# Substitutions in a minibinder against a Clostridium HI0074 family protein

Target, a Clostridium nucleotidyltransferase substrate binding protein of the HI0074 family: MNSLNNERLKYISISMQDVIKDLDEIISIYDSQPIVIQKHLEQSFRTSFLQYKELLGNYMSQCLKILAISVNKITYADAIELCIKEEFLPKNEIVLYKTLSKFRNDTAHVYKKPPFKVLIEFYKEHRDFLINIIKTINSVIKKG

Starting minibinder, 74 residues: SIPFIVSPEQAAQLNSKKDRLEIRINTPATGDDGKERKQDALSRVNRKLLDLIYKIIAENAARQAAAEATGEAQ

Predicted structure:
């Protein structure tokens, strides 16, 4: 029964690791490129960051299923606090989790899209937090 | 040195990858495996975009080297 959850958790963890690798790769070359190339690197960075956010949401959905909690019955903030309490997520400030969840890259919300400088600075400052989430997921997989 | 150039063909290829990413981002995931299929599709197109960028950078480096070898660099 719960072995199916481990396959999905492994997929999420591996995919998040690949996203981090792509984000790091883009940062490593970004500053040395002409503007026309920088604009395409920005699109790739935004796509990868969106994927990380979606993978985290998928992981939290799996965690709530394990806890037998309906996603319709809990706020995002309460879900984060519960996942921290249950050691499904690393301890950190709720505002940091909320900031990560609010970054948007769809075309329907063009006015809510953060400036690229804000997004890349957030990543550079909080890269260790994003990696710690992956490490915590891997710990959950090993326990199961 | 010579200017960095993105040819019309290269620009079309870049725009094609950009359009595919936008379509995938804005297409709702459906079914039990739909989110994973969407992630895989996004990863595939995004890697192709990055590979194309690296190719364009390499082609411009080769043009610069060729121009320097013939004394045509500015």
């Amino acid at each position: 029964m719960n072995s199916l959850n481990n396959e999905r958790l492994k997929y999420i963890s591996i995919s998040m690791q690949d996203v981090i690798k792509d984000l790091d790769e883009i940062i490593s070359i970004y500053d040395s490129q002409p503007i026309v190339i920088q604009k395409h690197l920005e699109q790739s960075f935004r796509t990868s960051f969106l994927q990380y956010k979606e993978l985290l949401g998928n992981y939290m959905s799996q965690c709530l299923k394990i806890l037998a909690i309906s996603v319709n019955k809990i706020t995002y903030a309460d879900a984060i606090e519960l996942c921290i309490k249950e050691e499904f997520l690393p301890k950190n400030e709720i505002v940091l989790y909320k900031t990560l969840s609010k970054f948007r890259n769809d075309t329907a919300h063009v006015y809510k899209k953060p400036p690229f400088k804000v997004l890349i600075e957030f990543y550079k400052e909080h890269r260790d937090f994003l990696i710690n989430i992956i490490k915590t997921i891997n710990s959950v997989i090993k326990k199961g | 040195s010579i200017p960095f150039i993105v040819s019309p063909e290269q620009a079309a290829q870049l725009n094609s990858k950009k359009d595919r990413l936008e379509i995938r981002i804005n297409t709702p995931a459906t079914g039990d495996d739909g989110k994973e299929r969407k992630q895989d599709a996004l990863s595939r197109v995004n890697r192709k975009l990055l590979d194309l960028i690296y190719k364009i950078i390499a082609e411009n480096a080769a043009r610069q080297a060729a121009a320097e070898a013939t004394g045509e660099a500015q």

The site was largely helical. The binder's N-terminal loop and first helix lay against target Pro34, Ile37, His40 and Leu50. Its second helix ran from target Arg8 and Tyr11, past the polar Gln51, Ser48 and Ser44, to the acidic Asp22 and Glu25 and the nonpolar Ile26 and Ile29.

All structures and binding effects described here came from computation rather than measurement. Each design was made from, and compared with, the best one so far, called the working design.

## The central face and the Arg8 end

Design 1 combined L14A, L50V and Y54R, and computed binding went down sharply. Binder Leu14 had rested on target His40, Leu50 on Ile26 and Ser44, and Tyr54 on Ile29 and Glu25, with a hydrogen bond to the latter. The variant could not be placed reliably. Shortening two leucines and removing a ring may have left too little nonpolar contact.

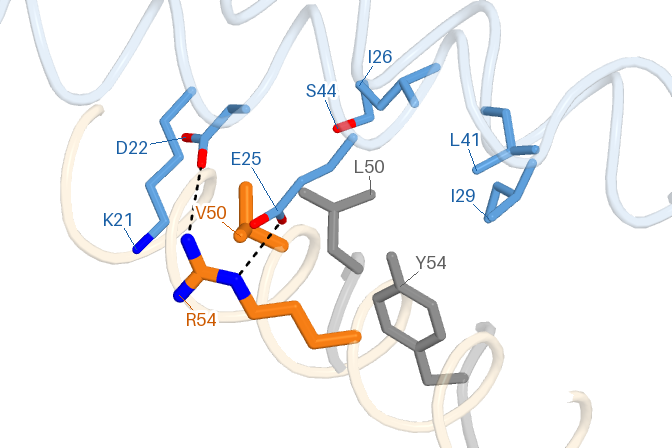
L50V and Y54R near target Glu25, Ile26, Ile29 and Ser44, with old side chains in gray, new ones in orange and target residues in blue. Only one of the repeated predictions is pictured each time, with dashes for its possible hydrogen bonds; the discussion ignores those that don't recur across predictions.

With D32W, E36Q and S43L in the second helix, the modelled interface deteriorated severely. Binder Asp32 had grazed target Arg8, Glu36 had formed a salt bridge with it, and Ser43 had hydrogen-bonded to target Gln51. No dependable pose emerged, possibly because two negative charges near the arginine and a bonding hydroxyl disappeared together.

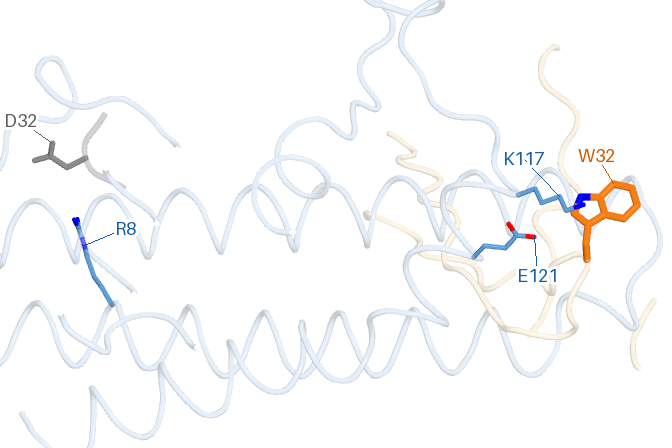
D32W with target Arg8, Lys117 and Glu121, the variant superposed on the earlier pose.

Design 3 carried D32F, D40Y and R47E, and computed binding fell steeply. Binder Asp40 had hydrogen-bonded to target Tyr11, while Arg47 had paired with target Asp22 and Glu25. Glutamate at 47 would be expected to repel those acids, but the binder's position was uncertain and the substitutions were not separated.

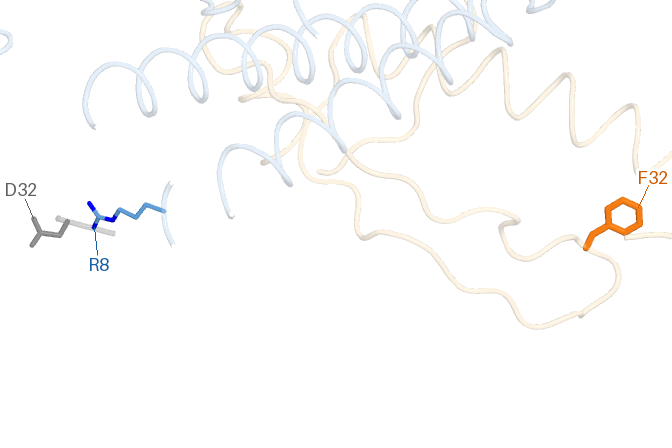
D32F beside target Arg8, the variant superposed on the earlier pose.

## The first helix and the N-terminal loop

The single substitution A11M improved the modelled interface. Binder Ala11, in the first helix, had made no lasting contact, whereas methionine reached target Val36. Its longer, flexible side chain probably covered a nonpolar surface beyond alanine's reach. Target His40 also gained a hydrogen bond from binder Asn15 and packing from Leu49, although binder Tyr54 stopped packing against target Glu25. A11M was carried into the working design.

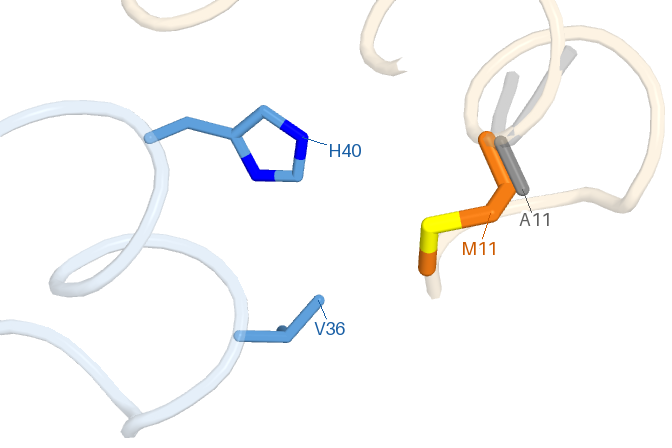
A11M with target Val36 and His40.

When L14T, L21Y and E36Q were added, computed binding dropped markedly. The binder shifted: residue 14 left target His40 and only brushed Lys102, while residue 21 moved from target Thr47 to Tyr76 and Arg104. Binder Gln36 still met target Tyr11 but, being neutral, lost the salt bridge to Arg8. Binder Phe4 and Met11 also lost their nonpolar partners, and the new contacts apparently did not compensate.

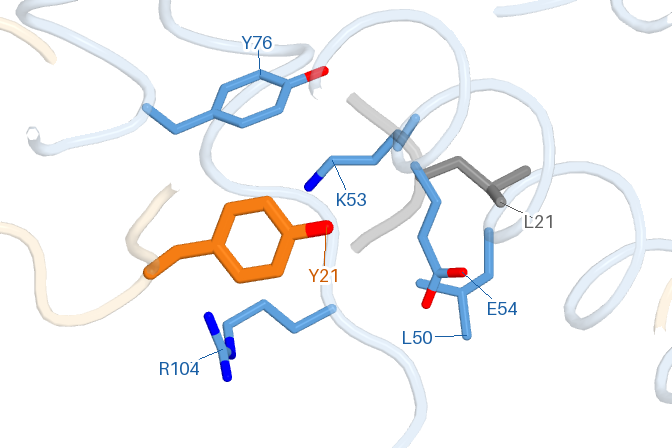
L21Y with target Leu50, Tyr76 and Arg104, the old binder superposed on the new pose.

Design 6 introduced F4W, D40W and I56L, and the modelled interface deteriorated greatly. Binder Phe4 had lain against target Pro34 and Ile37, Asp40 had bonded to Tyr11, and Ile56 had only skimmed Ile37. No reliable placement was found. Either tryptophan may have been too bulky, and the one at 40 also removed a hydrogen-bond acceptor.

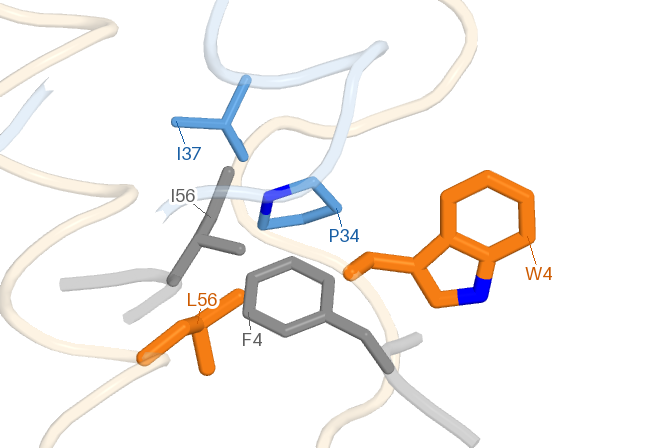
F4W and I56L with target Pro34 and Ile37, the variant superposed on the earlier pose.

## Along the second helix

Y54H on its own sent computed binding far down. Binder Tyr54 had hydrogen-bonded to target Glu25 and leaned on Ile29. The histidine held no consistent contact, and the binder adopted a different pose. The lost contacts may have reflected that rearrangement more than the chemistry of histidine itself.

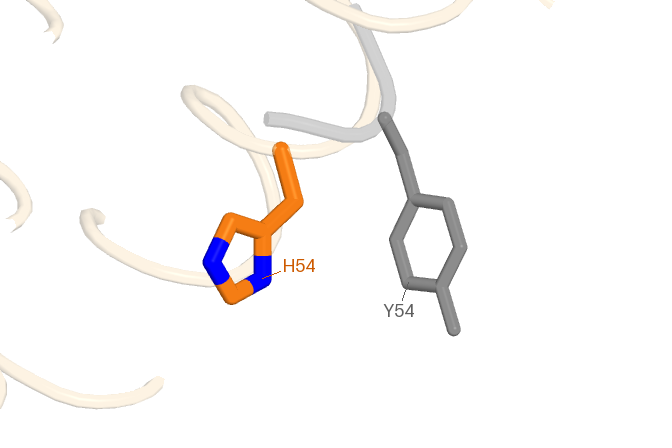
Y54H, the old binder superposed on the new pose, with no target residue near enough to draw.

In design 8, E36W, S43H and N46Q made the modelled interface deteriorate substantially. Binder Trp36 lay against target Arg8 and Tyr11 but lacked glutamate's salt bridge and backbone hydrogen bond. Residue 43 exchanged its bond to target Gln51 for packing against Asp18, while Gln46 preserved the bonds to target Ser44 and Ser48. Trading polar pairings for bulk at 36 and 43 was a plausible cause.

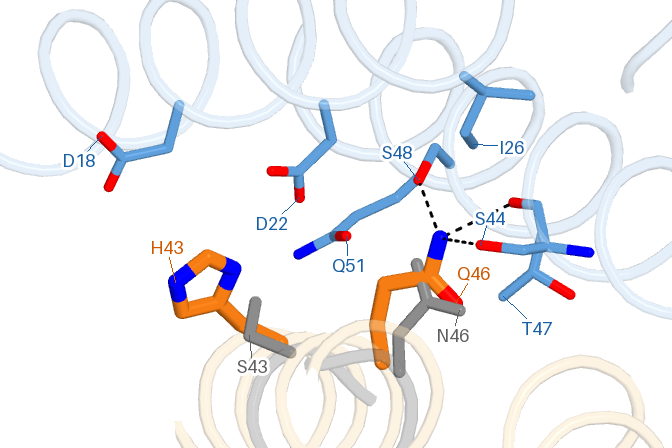
N46Q and S43H with target Asp18, Ser44, Ser48 and Gln51.

R44E left computed binding essentially unchanged. Neither arginine nor glutamate at this second-helix position made a persistent contact with the target, which probably explained why a charge reversal mattered so little. The working design stayed as it was.

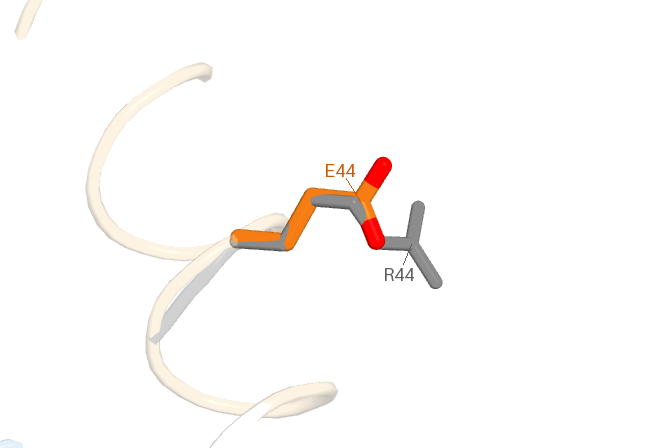
R44E, with no target residue near enough to draw.

Design 10 brought together N15D, A41S and I57S, and computed binding went down by a wide margin. Binder Asp15 kept the hydrogen bond to target His40, and residue 41 remained out of steady contact. At 57, packing against target Gln33 gave way to a hydrogen bond, which may have been a poor exchange where water could compete. Farther away, binder Glu36 lost its contacts with target Tyr11.

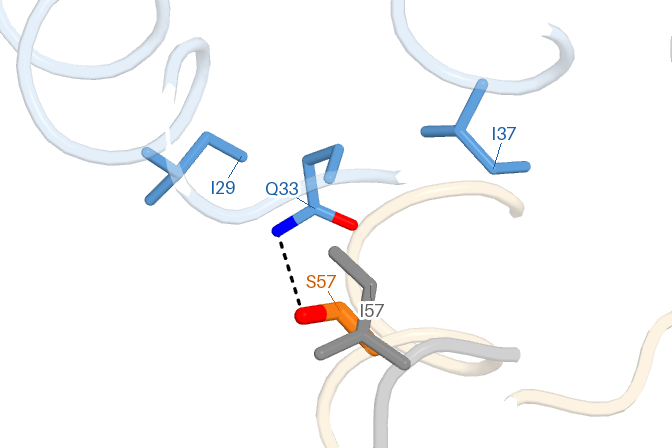
I57S with target Ile29, Gln33 and Ile37.

With R44E, Y54H and T70S together, computed binding went up. Binder His54 kept tyrosine's hydrogen bond to target Glu25 and its contact with Ile29, and also packed against Glu25, as suits a ring able to donate a hydrogen bond. Residues 44 and 70 had no stable target contact before or after. Elsewhere, binder Asp32 gained a salt bridge to target Arg8 and a hydrogen bond to Gln62.

Because Y54H alone had fared much worse, R44E alone had been neutral and T70S had not been isolated, no single substitution could be credited. The contacts did not explain why histidine settled differently in this combination. All three joined A11M in the working design.

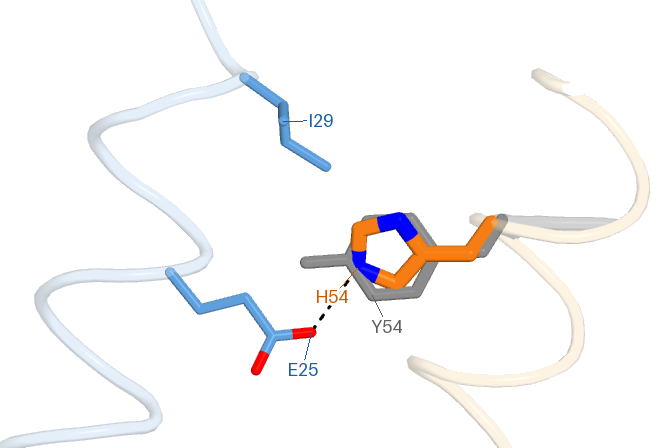
Y54H with target Glu25 and Ile29.

## The Pro34 patch and the middle of the site

After the loop substitution F4E, the modelled interface deteriorated sharply. The ring of binder Phe4 had covered target Pro34 and Ile37, whereas glutamate found no steady partner and the binder took another pose. A carboxylate was probably ill suited to this nonpolar patch.

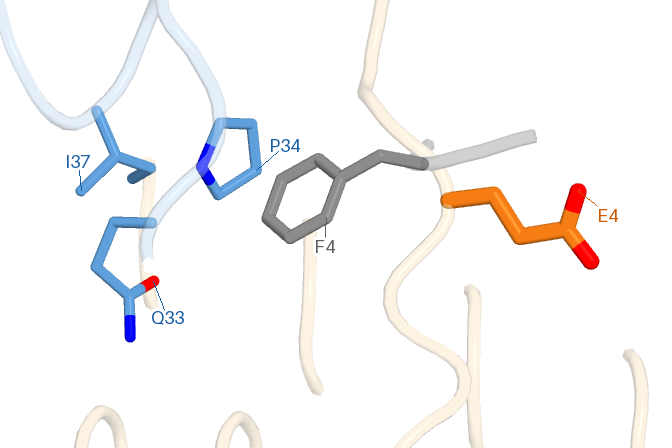
F4E with target Gln33, Pro34 and Ile37.

Design 13 comprised F4Y, K18H and L49N, and computed binding dropped steeply. Binder Tyr4 retained the ring's packing and added a hydrogen bond to target Gln33. His18 stayed against target His40 and Gln43, adding a backbone bond to the latter, and Asn49 bonded to target Ser44, which leucine had scarcely reached. These local gains did not explain the result. The loss of binder Asn15's bond to target His40 and of Asp32's salt bridge to target Arg8 may have contributed.

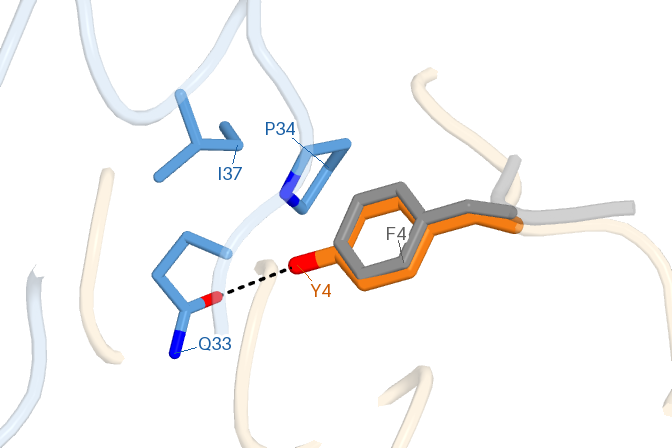
F4Y with target Gln33, Pro34 and Ile37.

L42A, in the second helix, caused a large deterioration of the modelled interface. Binder Leu42 had pressed against target Gln51, a contact that alanine did not maintain. Binder Asp32 also lost its packing against target Arg8 and its bond to Gln62, and binder Lys35 left target Asn58. The leucine's bulk therefore seemed to help seat this stretch of helix.

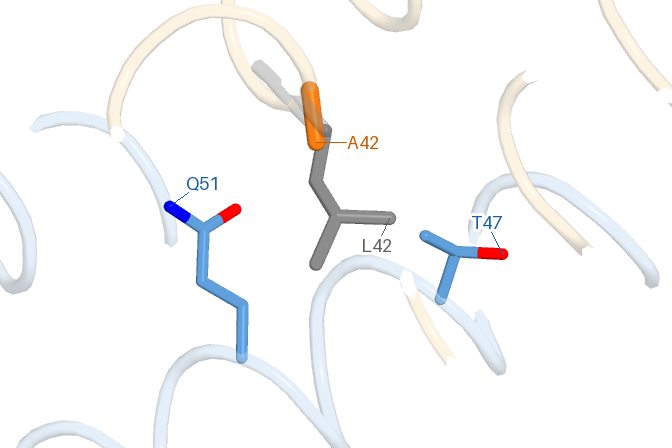
L42A with target Thr47 and Gln51.

Computed binding went down heavily with F4L. Binder Leu4 still touched target Pro34 but met Val36 in place of Ile37, and the overall pose changed. Nonpolar character alone appeared insufficient, suggesting that the size and flat shape of phenylalanine mattered here.

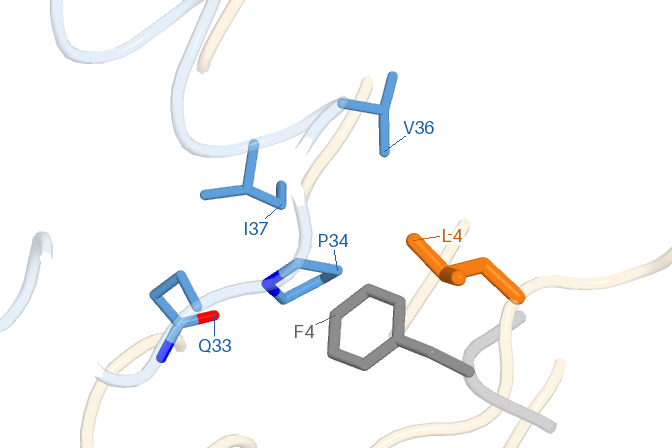
F4L with target Pro34, Val36 and Ile37.

Design 16 combined K17F, R37A and L49W, and the modelled interface deteriorated severely. Binder Lys17 and Arg37 had made no regular target contact, and Leu49 had lightly touched target His40 and Ser44. Tryptophan may have crowded that space, but without a trustworthy pose, effects of the other two substitutions could not be excluded.

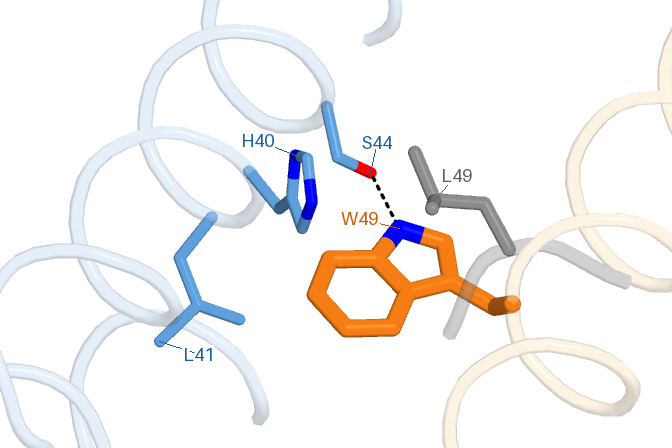
L49W with target His40, Leu41 and Ser44, the variant superposed on the earlier pose.

## The whole interface

Design 11 was the best overall, carrying A11M, R44E, Y54H and T70S. Its interface was predicted with confidence, and its computed binding stood far above that of the starting minibinder.

Final sequence: SIPFIVSPEQMAQLNSKKDRLEIRINTPATGDDGKERKQDALSEVNRKLLDLIHKIIAENAARQAAAEASGEAQ

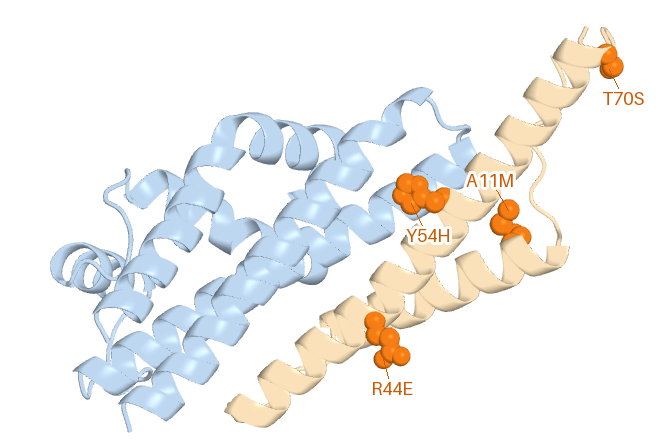
The final complex, with the target in pale blue, the binder in pale orange and side chains that differ from the start as orange spheres.

The predictions favored nonpolar cover for target Pro34, Val36 and Ile37, supplied by phenylalanine at binder position 4 and methionine at 11, together with leucine at 42 against target Gln51. Single substitutions supported each of these choices. Binder position 54 accommodated a hydrogen-bonding ring beside target Glu25 and Ile29, although histidine was favored only alongside R44E and T70S.

Other preferences were less certain, resting on contacts and combined substitutions. The favored binder placed acids at 32, 33 and 36 near target Arg8, aspartate at 40 against Tyr11, and arginine at 47 opposite Asp22 and Glu25. Binder Gln39, Ser43 and Asn46 hydrogen-bonded to the polar middle of the site, while Leu14 and Leu50 covered target His40 and Ile26, respectively.

The predictions disfavored glutamate or leucine at binder position 4 and alanine at 42. They also went against combinations that removed salt bridges, shortened contacting nonpolar side chains or introduced large aromatics along the second helix.